# Fitting a minibinder to dephospho-CoA kinase

The surface this binder covers on dephospho-CoA kinase from Selenomonadaceae is mostly helical, with hydrophobic patches set among charged side chains. The binder has 64 residues and three helices. All structures and binding outcomes here are computational estimates, and none has been measured.

Target sequence: MKRIGLTGGIACGKSTASAILRRFGAPIIDADAIAHRLMEPGGPLYEAYRAHFGAGVILPDGRLDRRRIGQIAFANPAEKRWLDAAAHPVIRAAMQQELAEAEAAGEPVAVLDIPLLFETGWQAHVDETWLIDVPEPLQLARLEKRNGYSREEALLRIAAQMPLAKKRQLADILIDNSGTEQDLAEKLRRLWQSQPGQAAADDGVGREAETAGSRKGRDSR

Starting binder: MKPSLTPEELKRANQWYLDDEESGEPMSPFSRDLLIDLAGDMYAQGDPEIQELIREFIRKLRAR

Backbone model:
Amino acid sequence: MKRIGLTGGIACGKSTASAILRRFGAPIIDADAIAHRLMEPGGPLYEAYRAHFGAGVILPDGRLDRRRIGQIAFANPAEKRWLDAAAHPVIRAAMQQELAEAEAAGEPVAVLDIPLLFETGWQAHVDETWLIDVPEPLQLARLEKRNGYSREEALLRIAAQMPLAKKRQLADILIDNSGTEQDLAEKLRRLWQSQPGQAAADDGVGREAETAGSRKGRDSR
Amino acid sequence: MKPSLTPEELKRANQWYLDDEESGEPMSPFSRDLLIDLAGDMYAQGDPEIQELIREFIRKLRAR
């Protein structure tokens, strides 16, 4: 089974792209959704963190206090290392289980939806990387508008990630999302139809239009 | 929202992340996300000394 690593810079529209690919029938292994599930009350990360840090990291509603855990990790590198060492094998095991389920179902391709894919070295675990990309000025404008950040806070959060220019150099395929959601969906549909076993829909564009090394899909409208 | 770390604690954290850099192990997506969110929240409180220390932290985090 081919493994595609789907990523994007902050506010580039990775979640929109993931939702579109799911509508095309792509099996999506969502790293954020997996981590969130494992940290719910009764989950294996929840129990590990509660046992290690104690009741001080539990909110009144019974959920993990992510802010408190962040304070501990920020203040103490040994606790940060422990937190990472506890999380990695559990998240990886859950992702491997979802990959195994997709393979057992006969899926020729799966999409791993991974925030910070390059920053965390996750490209080593996929066969091909797809970057949802926008110009940096548009990335900033989307953060200010959609997340309600001040310009300074938006710039700080962009600066906390690998430069988008470096991500463009590392990714196998660039998918421009500077247009509409419909523009993105058309690009993704053509790219998806070129994947193993995904030639079911005819859009009037031949599969040879998706050549090796293409940085973006060809617009045939 | 109140600052979760003092300027002195932030200076120690910045020194720690310099010293820990030599471990060579990548930070998990979970830890990185937590640290970025906390840094953003402290920055938004508007204290110039804290803001400068947070910029230093983010620069170090980006270099890893």

Each variant mutates the current lead, the best binder so far, beginning with the starting design.

## A13->E/S28->E

Problem: What do glutamates in helix 1 and the following loop do?

Solution: The variant ranks lower. In the lead, binder A13 rests against target F74, and binder S28 hydrogen-bonds to target D84. The variant has no reliable pose, but an acid could plausibly be unwelcome beside either an aromatic ring or another acid.

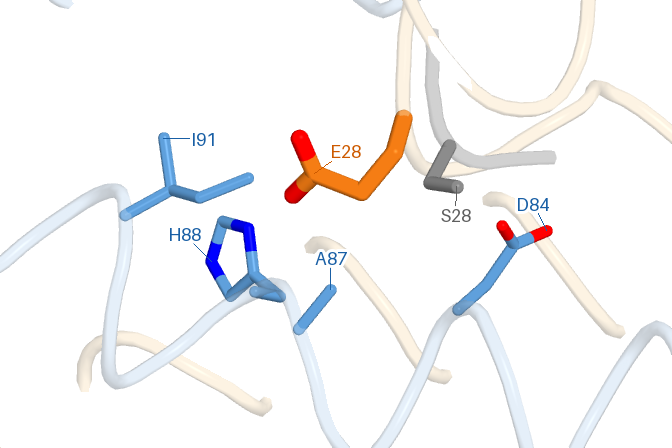
S28->E near target D84 and H88, with the old side chain gray, the new one orange and target residues blue. The close-ups each come from a single predicted structure, whose polar contacts are dashed; the description keeps to bonds found in a majority of the models.

## D41->L/R55->N/F57->W

Problem: How does the binder fare with two charges removed and a ring enlarged?

Solution: It is a far poorer predicted binder, with no dependable placement. Leucine cannot make the salt bridges that binder D41, in helix 2, forms with target R67 and R157. The helix 3 mutations may also matter, since binder R55 grazed target L156 and binder F57 lay against target F74.

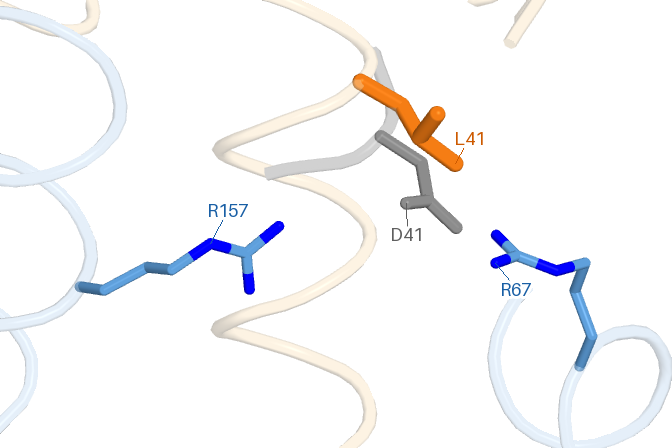
D41->L with target R67 and R157.

## M27->H

Problem: What happens when histidine replaces methionine in the loop before helix 2?

Solution: The variant outperforms the start in silico and becomes the current lead. Methionine leaned on target K80, whereas histidine hydrogen-bonds to it, suggesting that a polar group suits this spot. Other contacts move too: binder Y17 switches its hydrogen bond from the backbone of target A73 to that of A160, and binder L34 and I36 reach target F74 and L156, respectively.

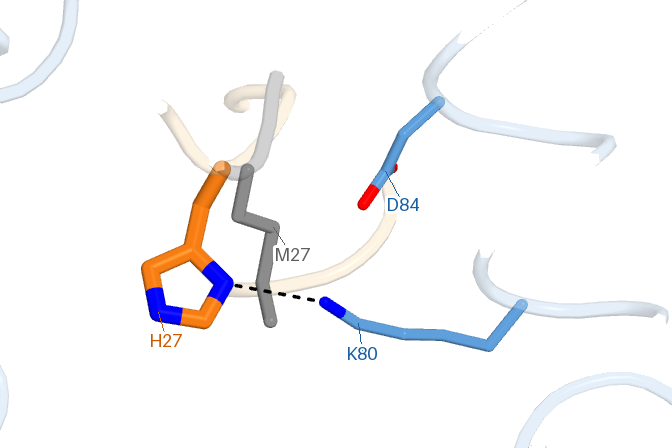
M27->H with target K80 and D84.

## Y17->V/A39->F/A44->N

Problem: What comes of shrinking a helix 1 tyrosine while enlarging two helix 2 alanines?

Solution: The combination is predicted to be harmful. Binder F39 and N44 turn glancing contacts into packing against target L156 and a hydrogen bond to target E153. Binder V17 meets target F74 but lacks the hydroxyl to bond with the backbone of target A160. That loss may outweigh the gains, though it is not tested alone.

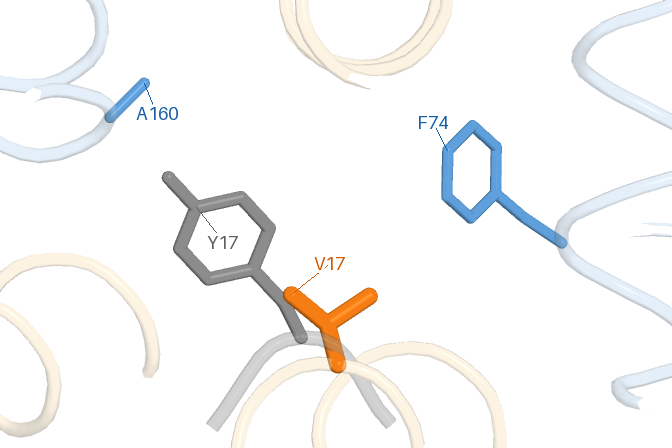
Y17->V with target F74 and A160.

## D37->R/A39->L

Problem: How does helix 2 take a charge reversal and an added leucine?

Solution: The variant ranks far lower. Binder L39 makes fuller contact with target L156 than alanine did, but the salt bridge from binder D37 to target R157 disappears. The new arginine only skims R157, as might be expected of two positive charges.

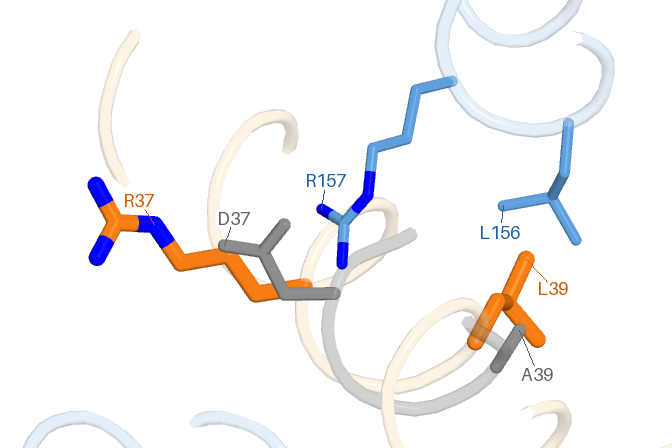
D37->R/A39->L with target L156 and R157.

## Y17->W/S31->K

Problem: What do tryptophan in helix 1 and lysine early in helix 2 bring?

Solution: Together they underperform in silico. Binder W17 still touches target A160, but without tyrosine's hydrogen bond. Binder K31 gives up serine's hydrogen bond to target D84 and puts a positive charge beside target K80. Either the missing bonds or the repulsion could account for the drop.

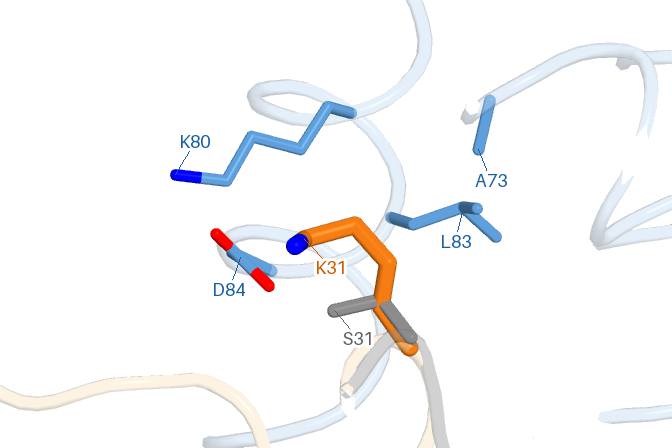
S31->K with target A73, K80, L83 and D84.

## L34->E/I36->L

Problem: What if one helix 2 hydrophobe becomes an acid and another changes its branching?

Solution: Predicted binding is much poorer, and no trustworthy pose emerges. In the lead, binder L34 covers target G70 and F74, while binder I36 sits against target L156, R157 and A160. Burying a charge at position 34 seems the likelier cost, although the two mutations cannot be separated.

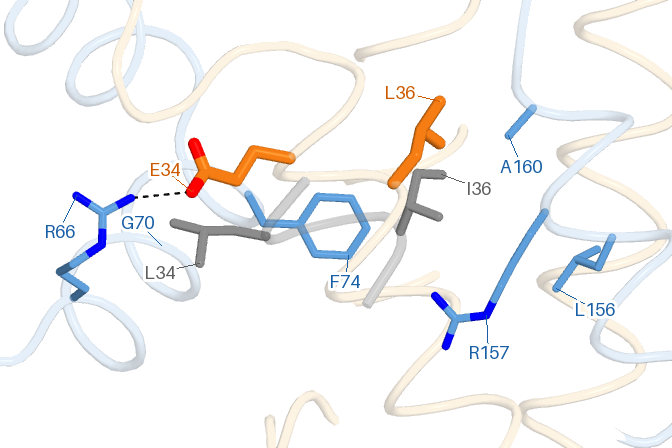
L34->E/I36->L with target G70, F74, L156, R157 and A160.

## D37->Q/R64->H

Problem: How do a neutral amide in helix 2 and a terminal histidine compare with the lead?

Solution: They rank far below it. Binder Q37 only brushes target R157, with no charge to sustain the salt bridge. Binder H64 finds no lasting partner, whereas arginine hydrogen-bonded to the backbone of target A159 and Q161. Both losses may contribute.

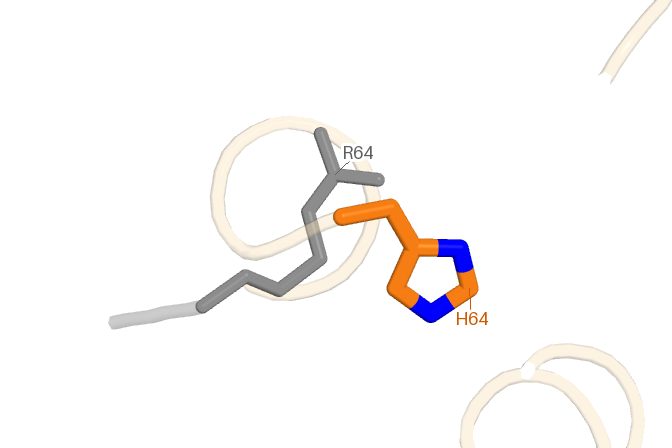
R64->H, with the old binder laid onto the new pose and no target residue close enough to draw.

## D20->E/F30->E/I54->F

Problem: What follows from placing glutamates in helices 1 and 2 and phenylalanine in helix 3?

Solution: The variant is a poorer predicted binder. Binder E20 keeps the salt bridge to target K80 and adds one to R81, and binder F54 spreads over target E152, E153 and L156. Binder E30 pairs with target R66 but gives up the ring that lay against target M39 and L83. The new salt bridges may not repay that hydrophobic packing.

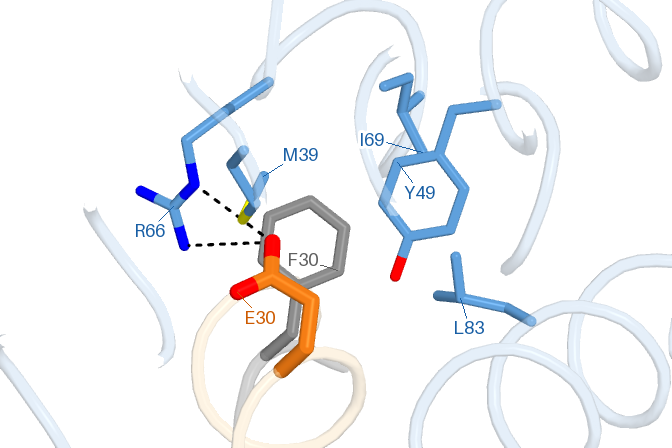
F30->E with target M39, Y49, R66, I69 and L83.

## D37->Y

Problem: What does tyrosine do in place of this helix 2 aspartate?

Solution: It is predicted to be very harmful. The binder can no longer be placed with confidence, and tyrosine cannot reproduce the salt bridge to target R157. This single mutation shows that position 37 is sensitive in its own right, whether through lost charge, added bulk or both.

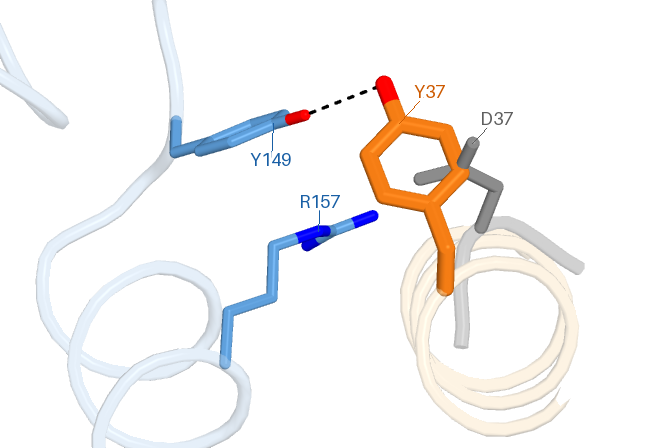
D37->Y with target Y149 and R157.

## F57->Y

Problem: How much does one added hydroxyl in helix 3 matter?

Solution: The variant ranks lower. Both rings lie against target L156, so the local contacts do not explain the result. Elsewhere, binder Y17 trades its hydrogen bond to the backbone of target A160 for contact with target F74 and K80, hinting at an indirect effect.

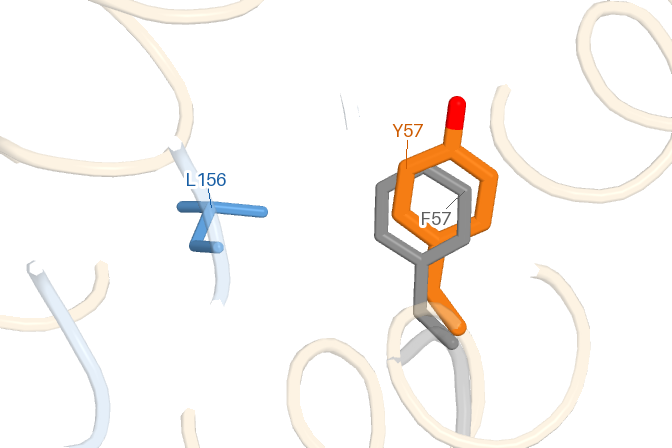
F57->Y with target L156.

## L34->F

Problem: How does a larger, aromatic hydrophobe fare at this helix 2 position?

Solution: It underperforms in silico. Leucine rested on target G70 and F74, but phenylalanine lies against target R66 and R67. The pose shifts, and binder Y17 loses its hydrogen bond to target A160. The site appears to select for shape as well as hydrophobicity.

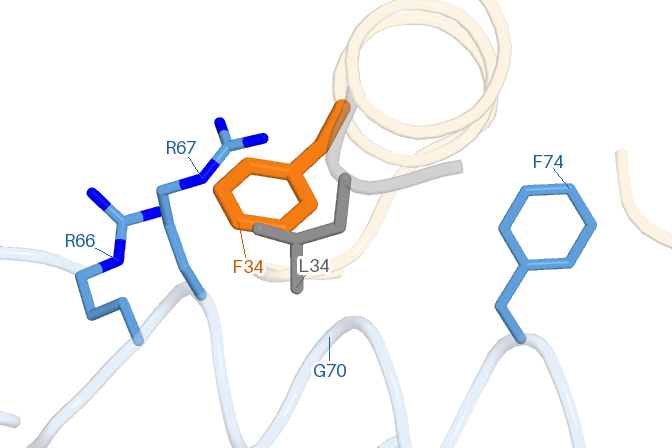
L34->F with target R66, R67, G70 and F74.

## S28->R/R64->L

Problem: What happens when the loop before helix 2 gains an arginine and the C-terminus loses one?

Solution: The variant ranks much lower, and its pose is too uncertain to read. The mutations remove the serine that hydrogen-bonded to target D84 and the arginine that bonded to the backbone of target A159 and Q161. Binder R28 could in principle pair with target D84, but may be too large here.

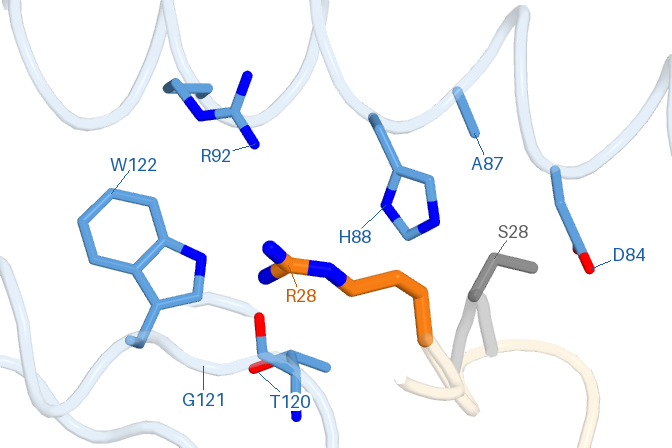
S28->R laid onto the earlier design's pose, with target D84, H88, R92 and W122.

## P29->E/D37->E/A44->R

Problem: What do two new charges and a longer acid do along helix 2?

Solution: The variant is a better predicted binder and becomes the current lead. Binder R44 forms a salt bridge with target E153, which alanine hardly reached. That is a plausible source of the gain, though no variant isolates it. Binder E29 contacts target L116 more fully than proline did, despite the like charge of target D32 nearby. Binder E37 has no consistent partner in this model, so the bridge to target R157 is dispensable here.

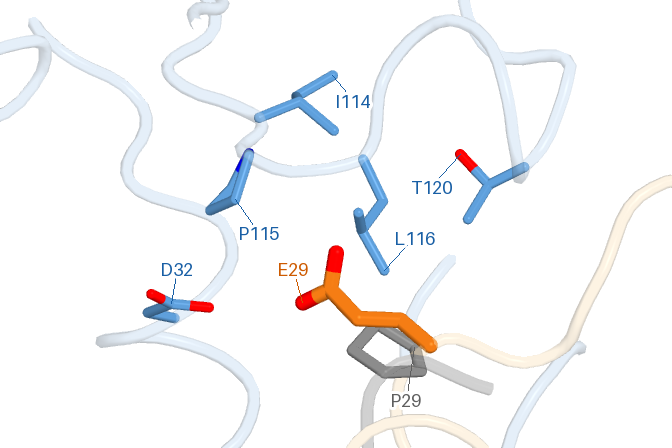
P29->E with target D32, L116 and T120.

## D41->P/F57->L

Problem: How does the lead respond to proline in helix 2 and leucine in helix 3?

Solution: The pair underperforms badly in silico. Binder P41 loses aspartate's salt bridge to target R67, and binder L57 fails to keep phenylalanine's contact with target L156. Proline may also distort the helix, because it lacks a backbone amide hydrogen.

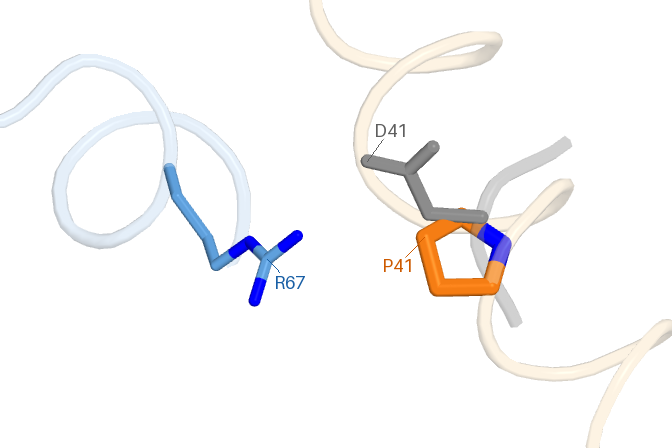
D41->P with target R67.

## E9->R/L61->R

Problem: What is the effect of adding arginines to helices 1 and 3?

Solution: The result is a far poorer predicted binder. Binder R9 touches target A75, as glutamate did. Binder R61 keeps leucine's contact with target A159 and adds hydrogen bonds to the backbone of target A159 and Q161, while binder R64 loses its own bond to A159. The two may compete, but the contacts do not clearly explain so large a drop.

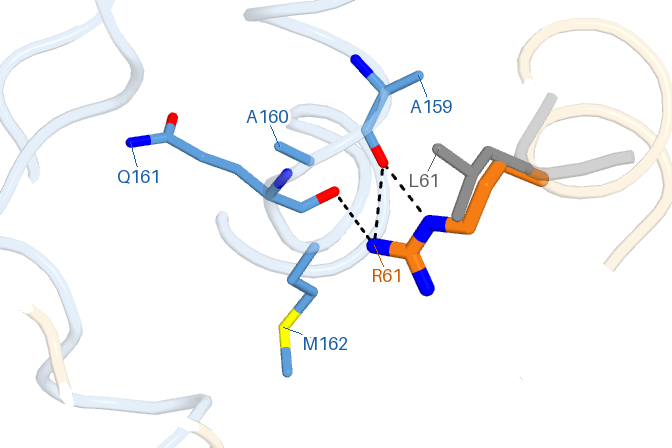
L61->R with target A159, A160, Q161 and M162.

## E9->Q/N14->S

Problem: What comes of neutralizing an acid and shortening a polar side chain in helix 1?

Solution: The variant ranks higher and becomes the current lead. Binder Q9 has less contact with target A75 than glutamate had, and position 14 has no regular target partner before or after, so direct contacts offer little explanation. Farther away, binder H27, E29 and S31 pick up contacts with target H88, T120 and K80, respectively.

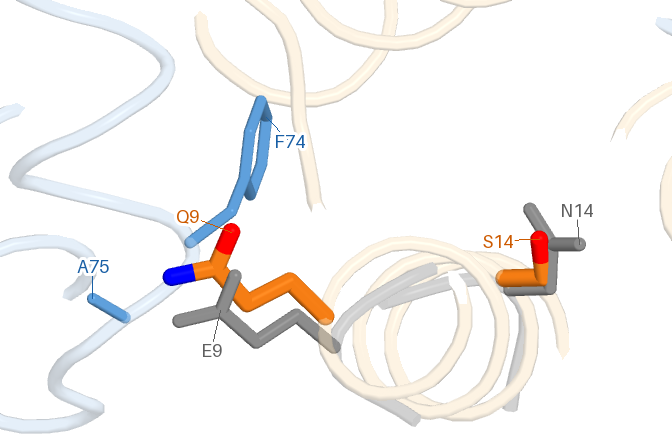
E9->Q/N14->S with target F74 and A75.

## The resulting design: E9->Q/N14->S/M27->H/P29->E/D37->E/A44->R

This last lead is the best design overall. It is a far better predicted binder than the start, and its interface is modelled with confidence.

Final binder: MKPSLTPEQLKRASQWYLDDEESGEPHSEFSRDLLIELAGDMYRQGDPEIQELIREFIRKLRAR

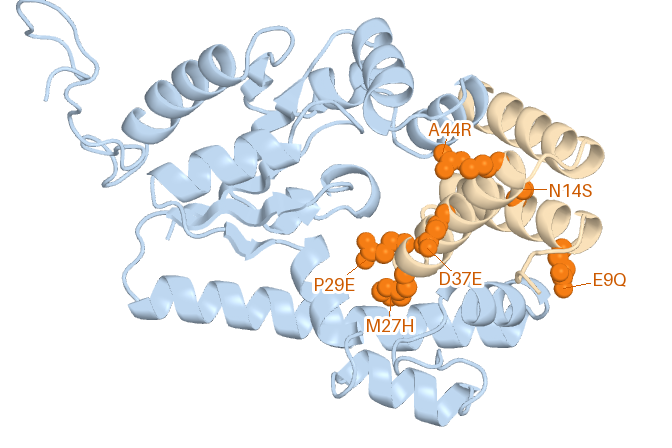
The whole final complex, with the target pale blue, the binder pale orange and side chains that differ from the start as orange spheres.

## What this target wants from a binder

The predictions favor nonpolar cover for three patches. Target F74 is surrounded by binder L5, A13, W16, L34, L35 and L38. Target L156 meets binder I36, F57 and I58, and target M39, Y49 and L83 receive binder F30. Single mutations support leucine over phenylalanine at position 34 and phenylalanine over tyrosine at 57.

Around these patches, the favored design matches charges: binder D20, E37, D41 and R44 pair with target K80, R66, R67 and E153, respectively. Position 37 appears to want an acid more than one particular partner, since every variant without one there ranks far lower. Histidine is preferred to methionine at binder position 27. Binder S31 hydrogen-bonds to target D84, binder Y43 to target E152, and binder Y17 and R64 to the target backbone at A160 and A159.

The remaining cautions come from combined mutations and are less certain. The predictions favor keeping acids out of binder positions 13, 30 and 34, long charged side chains out of 28 and 31, and arginine out of 9 and 61. They also argue against giving up binder Y17, D41 or R64, even when a variant gains contacts elsewhere.